Student: The target is a nuclear transport factor 2 family protein from Flavobacteriaceae, with this sequence: MKKITFLLFIFCATHVFSQNMETLKKEAMRDAQAACNATLKEDFKTLLTFTHPNILKAAGGAEIMEEYLKSTFNQMKADGFAYEVAETKAVSDVVKEQNEYRCYVENYNVMRMKDKRITSTSYMLGMYDEKAKKWTFVEAKEMKSSGSIIAYFPDFKTSLEIPENTMKMEDIKE

The starting nanobody is: EVQLVESGGGVVQPGGSLRLSCVASRIIRNDLVIAWYRQTPGNQRDWLATISGSGKTSYADSVKGRFTVSRDNAKNTVYLQMNSLRPEDTALYYCRDVLGLYWGQGTLVTVSS

A model of the two together, with the target as the first chain:
């Protein structure tokens, strides 16, 4: 009797845990695509709600960062830049590391720079913000030991095997 | 991206003052957002202060009231004025564009008697 009840409890707990991870993964897709959409719309206030708090703090706050993103994009557009496509293609399985839910996200990007079109696949590291009940993202290449952002994440370690970004540049003939 | 070079570090007594400089290698933009950080051996880099292109500033609580960040766009230079220095301010100091990927060599500040 007690052994049978114990086995049923383990089965139910395992099922609930699997559904929680699947929910977190669906939310990562939702939040990553929302960040992509904010970028395309140049809605930097919304974009910064998906930016990790450590990055916001290290930049001196969201207001300063929003101003800088606006002026940076305006300068890039004046130089012939256009962000044409930003789309989340995939989310990895969710893991829990250092008491934090994490994943990586694959984004597909199409940009123009003057007479060139740039197509890229880029990867974001997702870190779940339990207080905000939403995902935050950082460029995965910047979280490597040679990346500049790792300095803001003391003792950061991950088992996630995040792919390398890829990029293709082509002439625009039209 | 802009290469930034830190200078002005040195040895100073507790209660003393120093001014650090962060000089851009070339004139690119007046609106760069520059921040100062420091690092002691075996520790992560700590954010200290940020100045925006428009001159807005933000400070870490540990240095607020003692440190002042300012900029001189004609010289492509950002300054960190450090007053009322304490032994715990001893560190290697860095400046950086907050959207950049670049760390300089830093400048050493030693506060000791």
């Amino acid at each position: 009797m007690k052994k049978i009840t114990f086995l049923l409890f383990i089965f139910c707990a395992t099922h609930v845990f699997s559904q929680n991870m699947e929910t977190l993964k669906k939310e990562a897709m939702r939040d990553a695509q929302a960040a992509c959409n904010a970028t395309l719309k140049e809605d930097f206030k919304t974009l910064l709600t998906f930016t990790h708090p450590n990055i916001l703090k290290a930049a001196g706050g969201a207001e300063i960062m929003e101003e800088y993103l606006k002026s940076t994009f305006n300068q890039m557009k004046a130089d012939g830049f256009a962000y044409e496509v930003a789309e989340t293609k995939a989310v990895s399985d969710v893991v829990k590391e250092q008491n934090e839910y994490r994943c990586y996200v694959e984004n597909y990007n199409v940009m123009r720079m003057k007479d060139k079109r740039i197509t890229s696949t880029s990867y974001m590291l997702g870190m779940y913000d339990e207080k905000a009940k939403k995902w935050t993202f950082v460029e995965a290449k910047e979280m490597k030991s040679s990346g500049s952002i790792i300095a803001y994440f003391p003792d950061f370690k991950t088992s996630l095997e995040i792919p390398e970004n890829t990029m293709k540049m082509e002439d625009i003939k039209e | 991206e802009v290469q930034l070079v830190e200078s002005g570090g040195g040895v100073v007594q507790p209660g003393g003052s120093l001014r650090l400089s962060c000089v851009a290698s070339r004139i690119i933009r007046n609106d760069l957002v520059i921040a100062w950080y420091r690092q002691t051996p075996g520790n992560q880099r700590d954010w200290l202060a940020t100045i925006s292109g428009s001159g807005k500033t933000s400070y870490a609580d540990s240095v607020k009231g003692r440190f002042t960040v300012s900029r001189d766009n004609a010289k492509n230079t950002v300054y960190l004025q450090m007053n009322s220095l304490r032994p715990e301010d001893t560190a290697l100091y860095y400046c950086r564009d907050v959207l950049g990927l670049y760390w300089g060599q830093g400048t050493l500040v030693t506060v000791s008697s």

Tutor: Every structure and effect on binding here is a computed prediction, presumably a reasonable guess, and none is a measurement.

Student: Numbering each chain sequentially, the first candidate is K56R/L99F. True or false: it changes predicted binding very little.

Tutor: False; predicted binding deteriorates, so the start remains the baseline. In the binder's CDR2, Arg56 keeps the lysine's salt bridges to target Glu63 and Glu67. In CDR3, Phe99 still meets target Met65 and Tyr68 but gives up Leu69. Binder Arg29 also loses target Thr72. Neither mutation can be blamed alone.

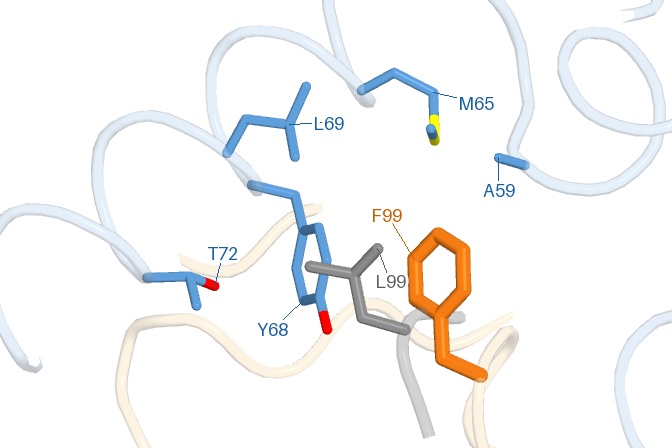
L99F near target Met65, Tyr68 and Leu69, with the old side chain gray, the new one orange and target residues blue. Throughout, dashed lines are the polar contacts of just the one model drawn; some don't hold up in repeat predictions, and the text doesn't count them.

Student: Assume S54G/T57S/L101I were introduced. Is binding predicted to drop?

Tutor: Yes, it's predicted to drop. Glycine lacks the hydroxyl that likely lets binder Ser54 hydrogen-bond to target Glu67, and that bond disappears, as does one from binder Trp103 to target Ser148. Position 57 has no lasting contact either way, and Ile101, like the leucine, only grazes target Glu142 and Ser148.

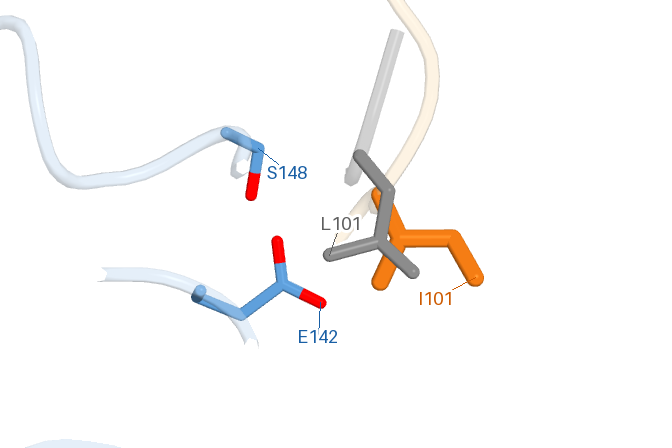
L101I beside target Glu142 and Ser148.

Student: Does R29T/D31Y/T50V improve predicted binding?

Tutor: No, it makes predicted binding far worse, with no reliable placement of the binder. In the baseline, CDR1 residues Arg29 and Asp31 hydrogen-bond to target Thr72 and Ser71, while binder Thr50 bonds to the backbone of target Ala59. Valine has threonine's shape without its hydroxyl, which may be part of the cost.

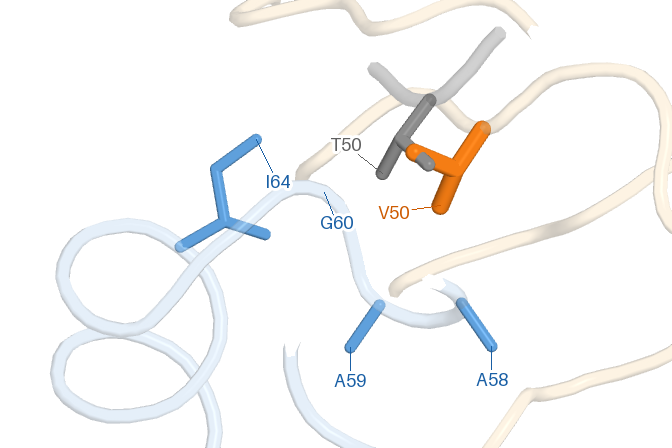
T50V near target Ala59, Gly60 and Ile64.

Student: True or false: R29Y/L99A/L101M leaves predicted binding about the same.

Tutor: False; it falls steeply, and the modelled arrangement is too uncertain to read. Binder Leu99 normally lies against target Met65, Tyr68 and Leu69. Alanine would cover much less of that hydrophobic patch, although replacing binder Arg29 or Leu101 could matter too.

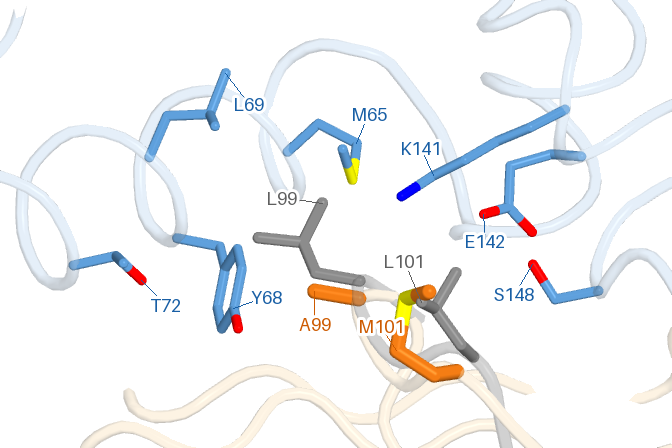
L99A/L101M with target Met65, Tyr68, Leu69, Glu142 and Ser148.

Student: Suppose we take V33A/L99M. Is binding predicted to drop?

Tutor: No, it's predicted to rise, and this becomes the baseline. In CDR1, Ala33 keeps the valine's contact with target Tyr68 but loses Ile64. Met99 stays against target Tyr68 and Leu69, leaving Met65. Binder Ser54 adds a backbone hydrogen bond to target Glu67. Flexible methionine may settle more easily here, but the contacts don't clearly explain the gain.

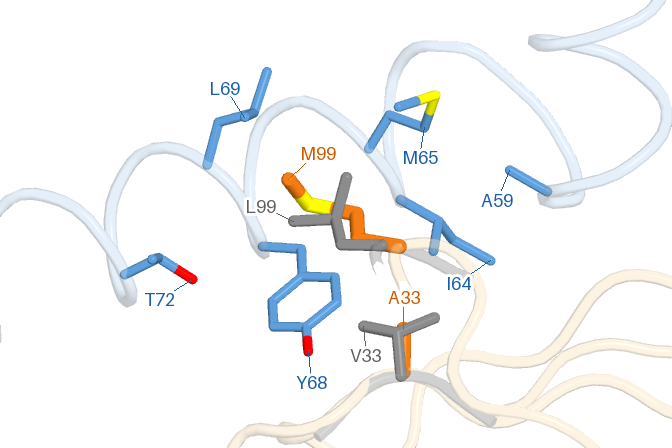
V33A/L99M near target Ile64, Met65, Tyr68 and Leu69.

Student: Does L32S/S54G/M99F improve on that in the predictions?

Tutor: No, it's predicted to bind far worse. Ser32 gives up the leucine's contact with target Tyr68, and Gly54 holds target Glu67 only through its backbone. Phe99 trades target Leu69 for Met65, while binder Arg29 lets go of target Thr72 and Gln75. The combined loosening along this target helix may account for the drop.

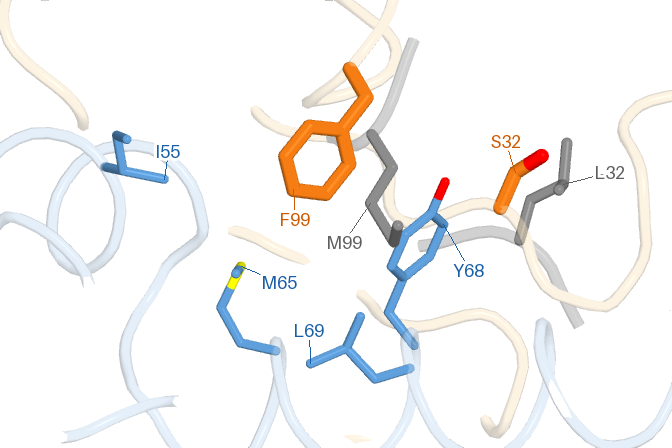
L32S/M99F near target Met65, Tyr68 and Leu69.

Student: True or false: against the baseline, R29K/S52D/R96K makes little predicted difference.

Tutor: False; predicted binding deteriorates sharply, and no dependable complex emerges. Binder Ser52 hydrogen-bonds to target Glu67 in the baseline, so aspartate would plausibly set like charges together. The lysines keep the arginines' charge but may not reproduce their hydrogen bonds, from binder 29 to target Thr72 and Gln75, and from binder 96 to target Tyr152.

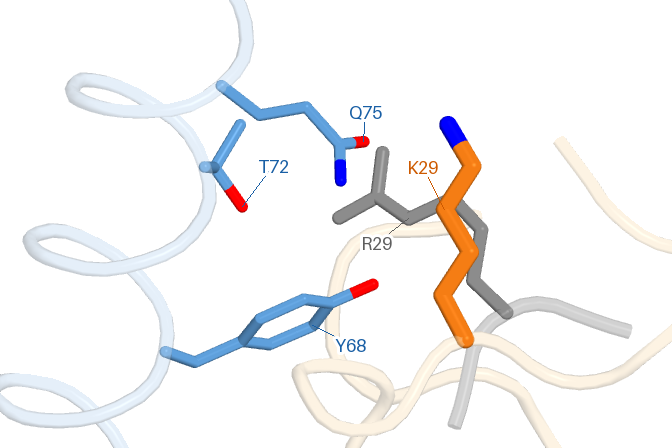
R29K laid onto the earlier design's pose, near target Tyr68, Thr72 and Gln75.

Student: Assume D31I/A33L/M99F were introduced. Is a drop in binding expected?

Tutor: No, binding is expected to rise, giving a new baseline. Ile31 touches target Ser71 without the aspartate's hydrogen bond, and Leu33 reaches target Ile64 as well as Tyr68. Phe99 now sits among target Ile55, Met65, Tyr68 and Ile149, a hydrophobic pocket well suited to a ring. It misses both isoleucines in the earlier Phe99 candidates, so its fit probably depends on its neighbors. Binder Leu32, meanwhile, leaves target Tyr68, and binder Arg29 loses its hydrogen bonds.

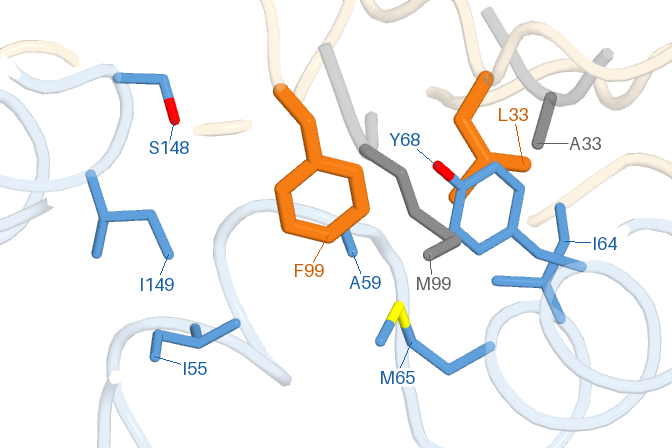
A33L/M99F among target Ile55, Ile64, Met65, Tyr68 and Ile149.

Student: Does L33Y/T50Y/F99L strengthen predicted binding?

Tutor: No, it weakens it greatly, leaving the binder's position uncertain. Binder Leu33 and Thr50 both rest against target Ile64, so a pair of tyrosines might crowd that spot and disrupt the bond to target Ala59. Leucine at 99 may also fill the pocket less fully than phenylalanine.

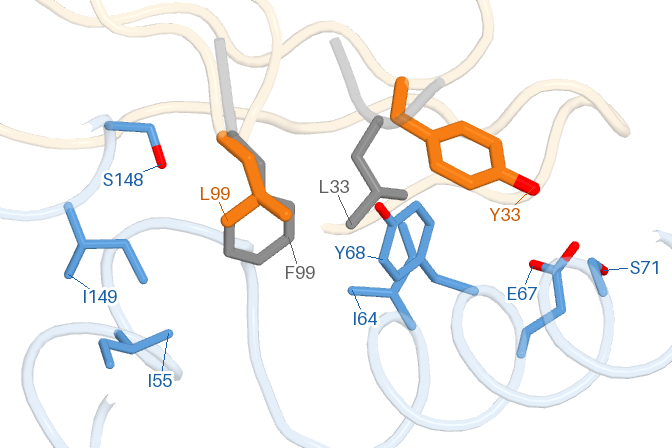
L33Y/F99L laid onto the earlier design's pose, with target Ile55, Ile64, Tyr68 and Ile149.

Student: True or false: I31L/L33A/S52R hardly shifts predicted binding.

Tutor: False; it's predicted to be much poorer, with no trustworthy docking. Binder Ser52 fits against target Ile64 and Glu67, where arginine may be too bulky. Ala33 belongs to an earlier baseline, so it's tolerable in some settings, but here it could forfeit the leucine's contact with target Ile64. What Leu31 does at target Ser71 is unclear.

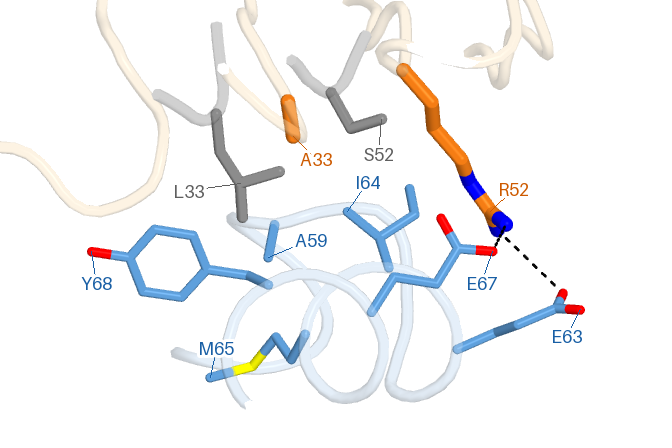
L33A/S52R near target Ile64, Glu67 and Tyr68.

Student: Say L33K/T57N/S58Y goes in. Is binding predicted to drop?

Tutor: Yes, predicted to drop a long way, and the geometry is unreliable. Lys33 would bring a charge to the hydrophobic surface of target Ile64 and Tyr68. Tyr58 replaces a small serine that hydrogen-bonds to the backbone of target Gly60. Both seem likelier causes than changing binder Thr57, which only brushes target Ile64.

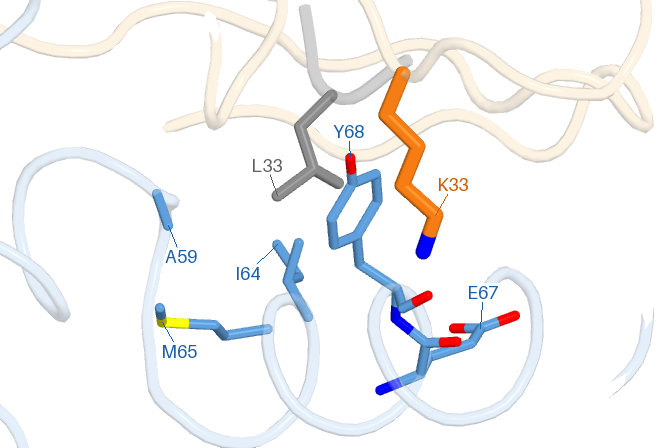
L33K beside target Ile64 and Tyr68.

Student: Does K56G/T57I/F99L improve modelled binding?

Tutor: No, it makes modelled binding far worse, without a credible binding position. Glycine removes the lysine side chain lying along target Glu67 and may loosen CDR2. Leu99 again takes the ring out of the pocket. The start has Leu99 and still docks, though, so I wouldn't blame it alone.

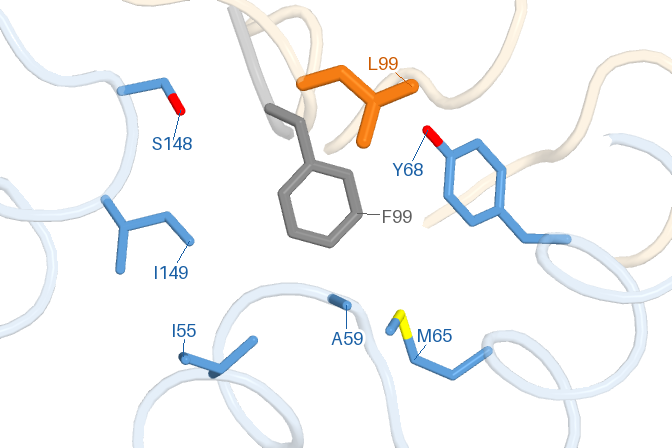
F99L laid onto the earlier design's pose, among target Ile55, Met65, Tyr68 and Ile149.

Student: True or false: I31K/S52R changes predicted binding very little.

Tutor: False; it deteriorates greatly in the prediction, even though Arg52 forms a salt bridge to target Glu67 where serine has a hydrogen bond. Lys31 loses the isoleucine's contact with target Ser71 and merely skims Tyr68. Either change could be costly, and a new salt bridge doesn't guarantee a better design.

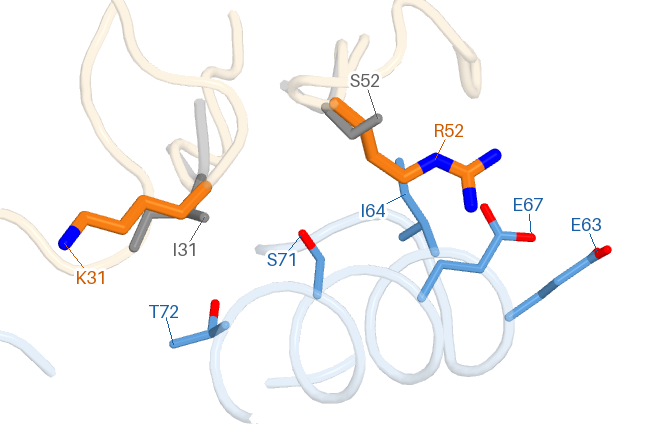
I31K/S52R near target Ile64, Glu67 and Ser71.

Student: Assume R29S/L32S/L101Y were introduced. Is binding predicted to fall?

Tutor: No, it's predicted to rise, and these mutations join the baseline. Tyr101 in CDR3 keeps the leucine's contacts with target Gly147 and Ser148, and also lies against and hydrogen-bonds to Glu142. A ring tipped with a hydroxyl suits that polar patch, making it the likeliest contributor, though it isn't isolated. Binder positions 29 and 32 have no stable target contact before or after, which may be why L32S is tolerated now.

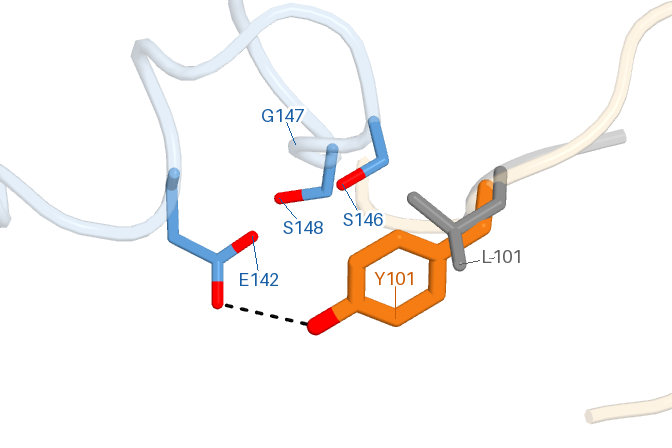
L101Y beside target Glu142, Gly147 and Ser148.

Student: Does K56M/S58H/Y101N raise predicted affinity?

Tutor: No, it lowers it. Met56 touches target Ile64 and Glu67 but cannot make the salt bridge that lysine has with Glu63 in this baseline. His58 touches more of the target yet loses the serine's bond to Gly60. The shorter Asn101 bonds to the backbone of target Ser148 but leaves Glu142 and Gly147. The new contacts apparently don't repay the losses.

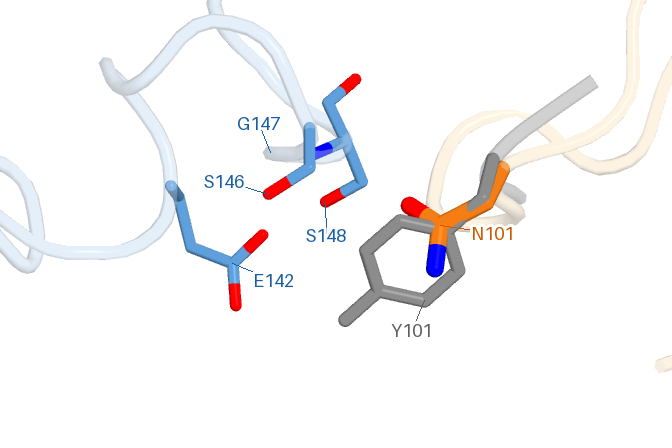
Y101N near target Glu142, Gly147 and Ser148.

Student: True or false: I31R/F99N/Y101K has little effect on predicted binding.

Tutor: False; predicted binding is far weaker. In the baseline, Ile31 spans target Tyr68, Ser71, Thr72 and Gln75, whereas Arg31 keeps only Gln75. Asn99 hydrogen-bonds to target Tyr68 but abandons the hydrophobic contacts. Lys101 touches only target Ser148, forming no salt bridge with Glu142. All three lose close packing, which probably explains the fall.

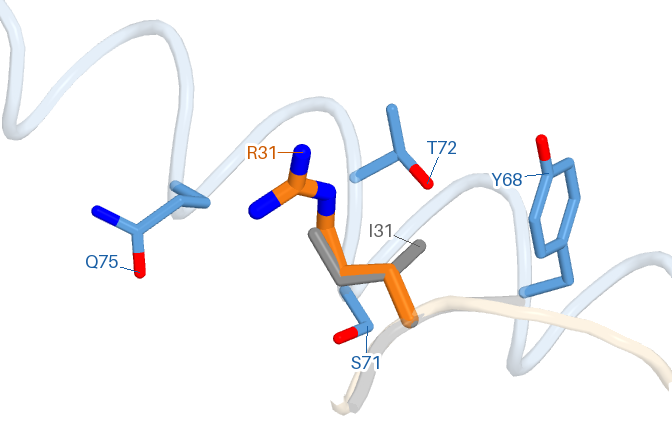
I31R near target Tyr68, Ser71, Thr72 and Gln75.

Student: Which design comes out best overall?

Tutor: The one carrying R29S/D31I/L32S/V33L/L99F/L101Y. It's predicted to bind far better than the start, with a confidently modelled interface, and its sequence is: EVQLVESGGGVVQPGGSLRLSCVASRIISNISLIAWYRQTPGNQRDWLATISGSGKTSYADSVKGRFTVSRDNAKNTVYLQMNSLRPEDTALYYCRDVFGYYWGQGTLVTVSS

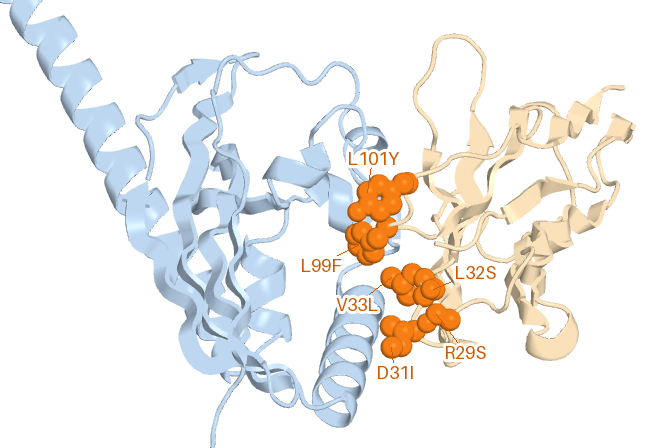
The whole final complex, with the target pale blue, the binder pale orange and side chains that differ from the start as orange spheres.

Student: What does this target want from a binder?

Tutor: The predictions favor hydrophobic side chains around target Tyr68: isoleucine at binder 31, leucine at 33, and phenylalanine at 99, provided it reaches target Ile55 and Ile149. At 101 they favor tyrosine, which both covers and hydrogen-bonds to target Glu142.

In CDR2 they favor small hydroxyl residues: Thr50 and Ser58 for the backbone of target Ala59 and Gly60, and Ser52 and Ser54 for Glu67, with Lys56 pairing with Glu63. Binder Tyr37, Arg96 and Val98 hold target Tyr152, and Trp47 covers target Ala58 and Gly60, though of these only Arg96 is varied.

They disfavor candidates with bulk at binder 50, 52 or 58, glycine at 54 or 56, acid facing target Glu67, positive charge at 31 or 33, or a small or polar residue at 99. Since the mutations always come in groups, these are inferences about combinations, and any single residue's share remains uncertain.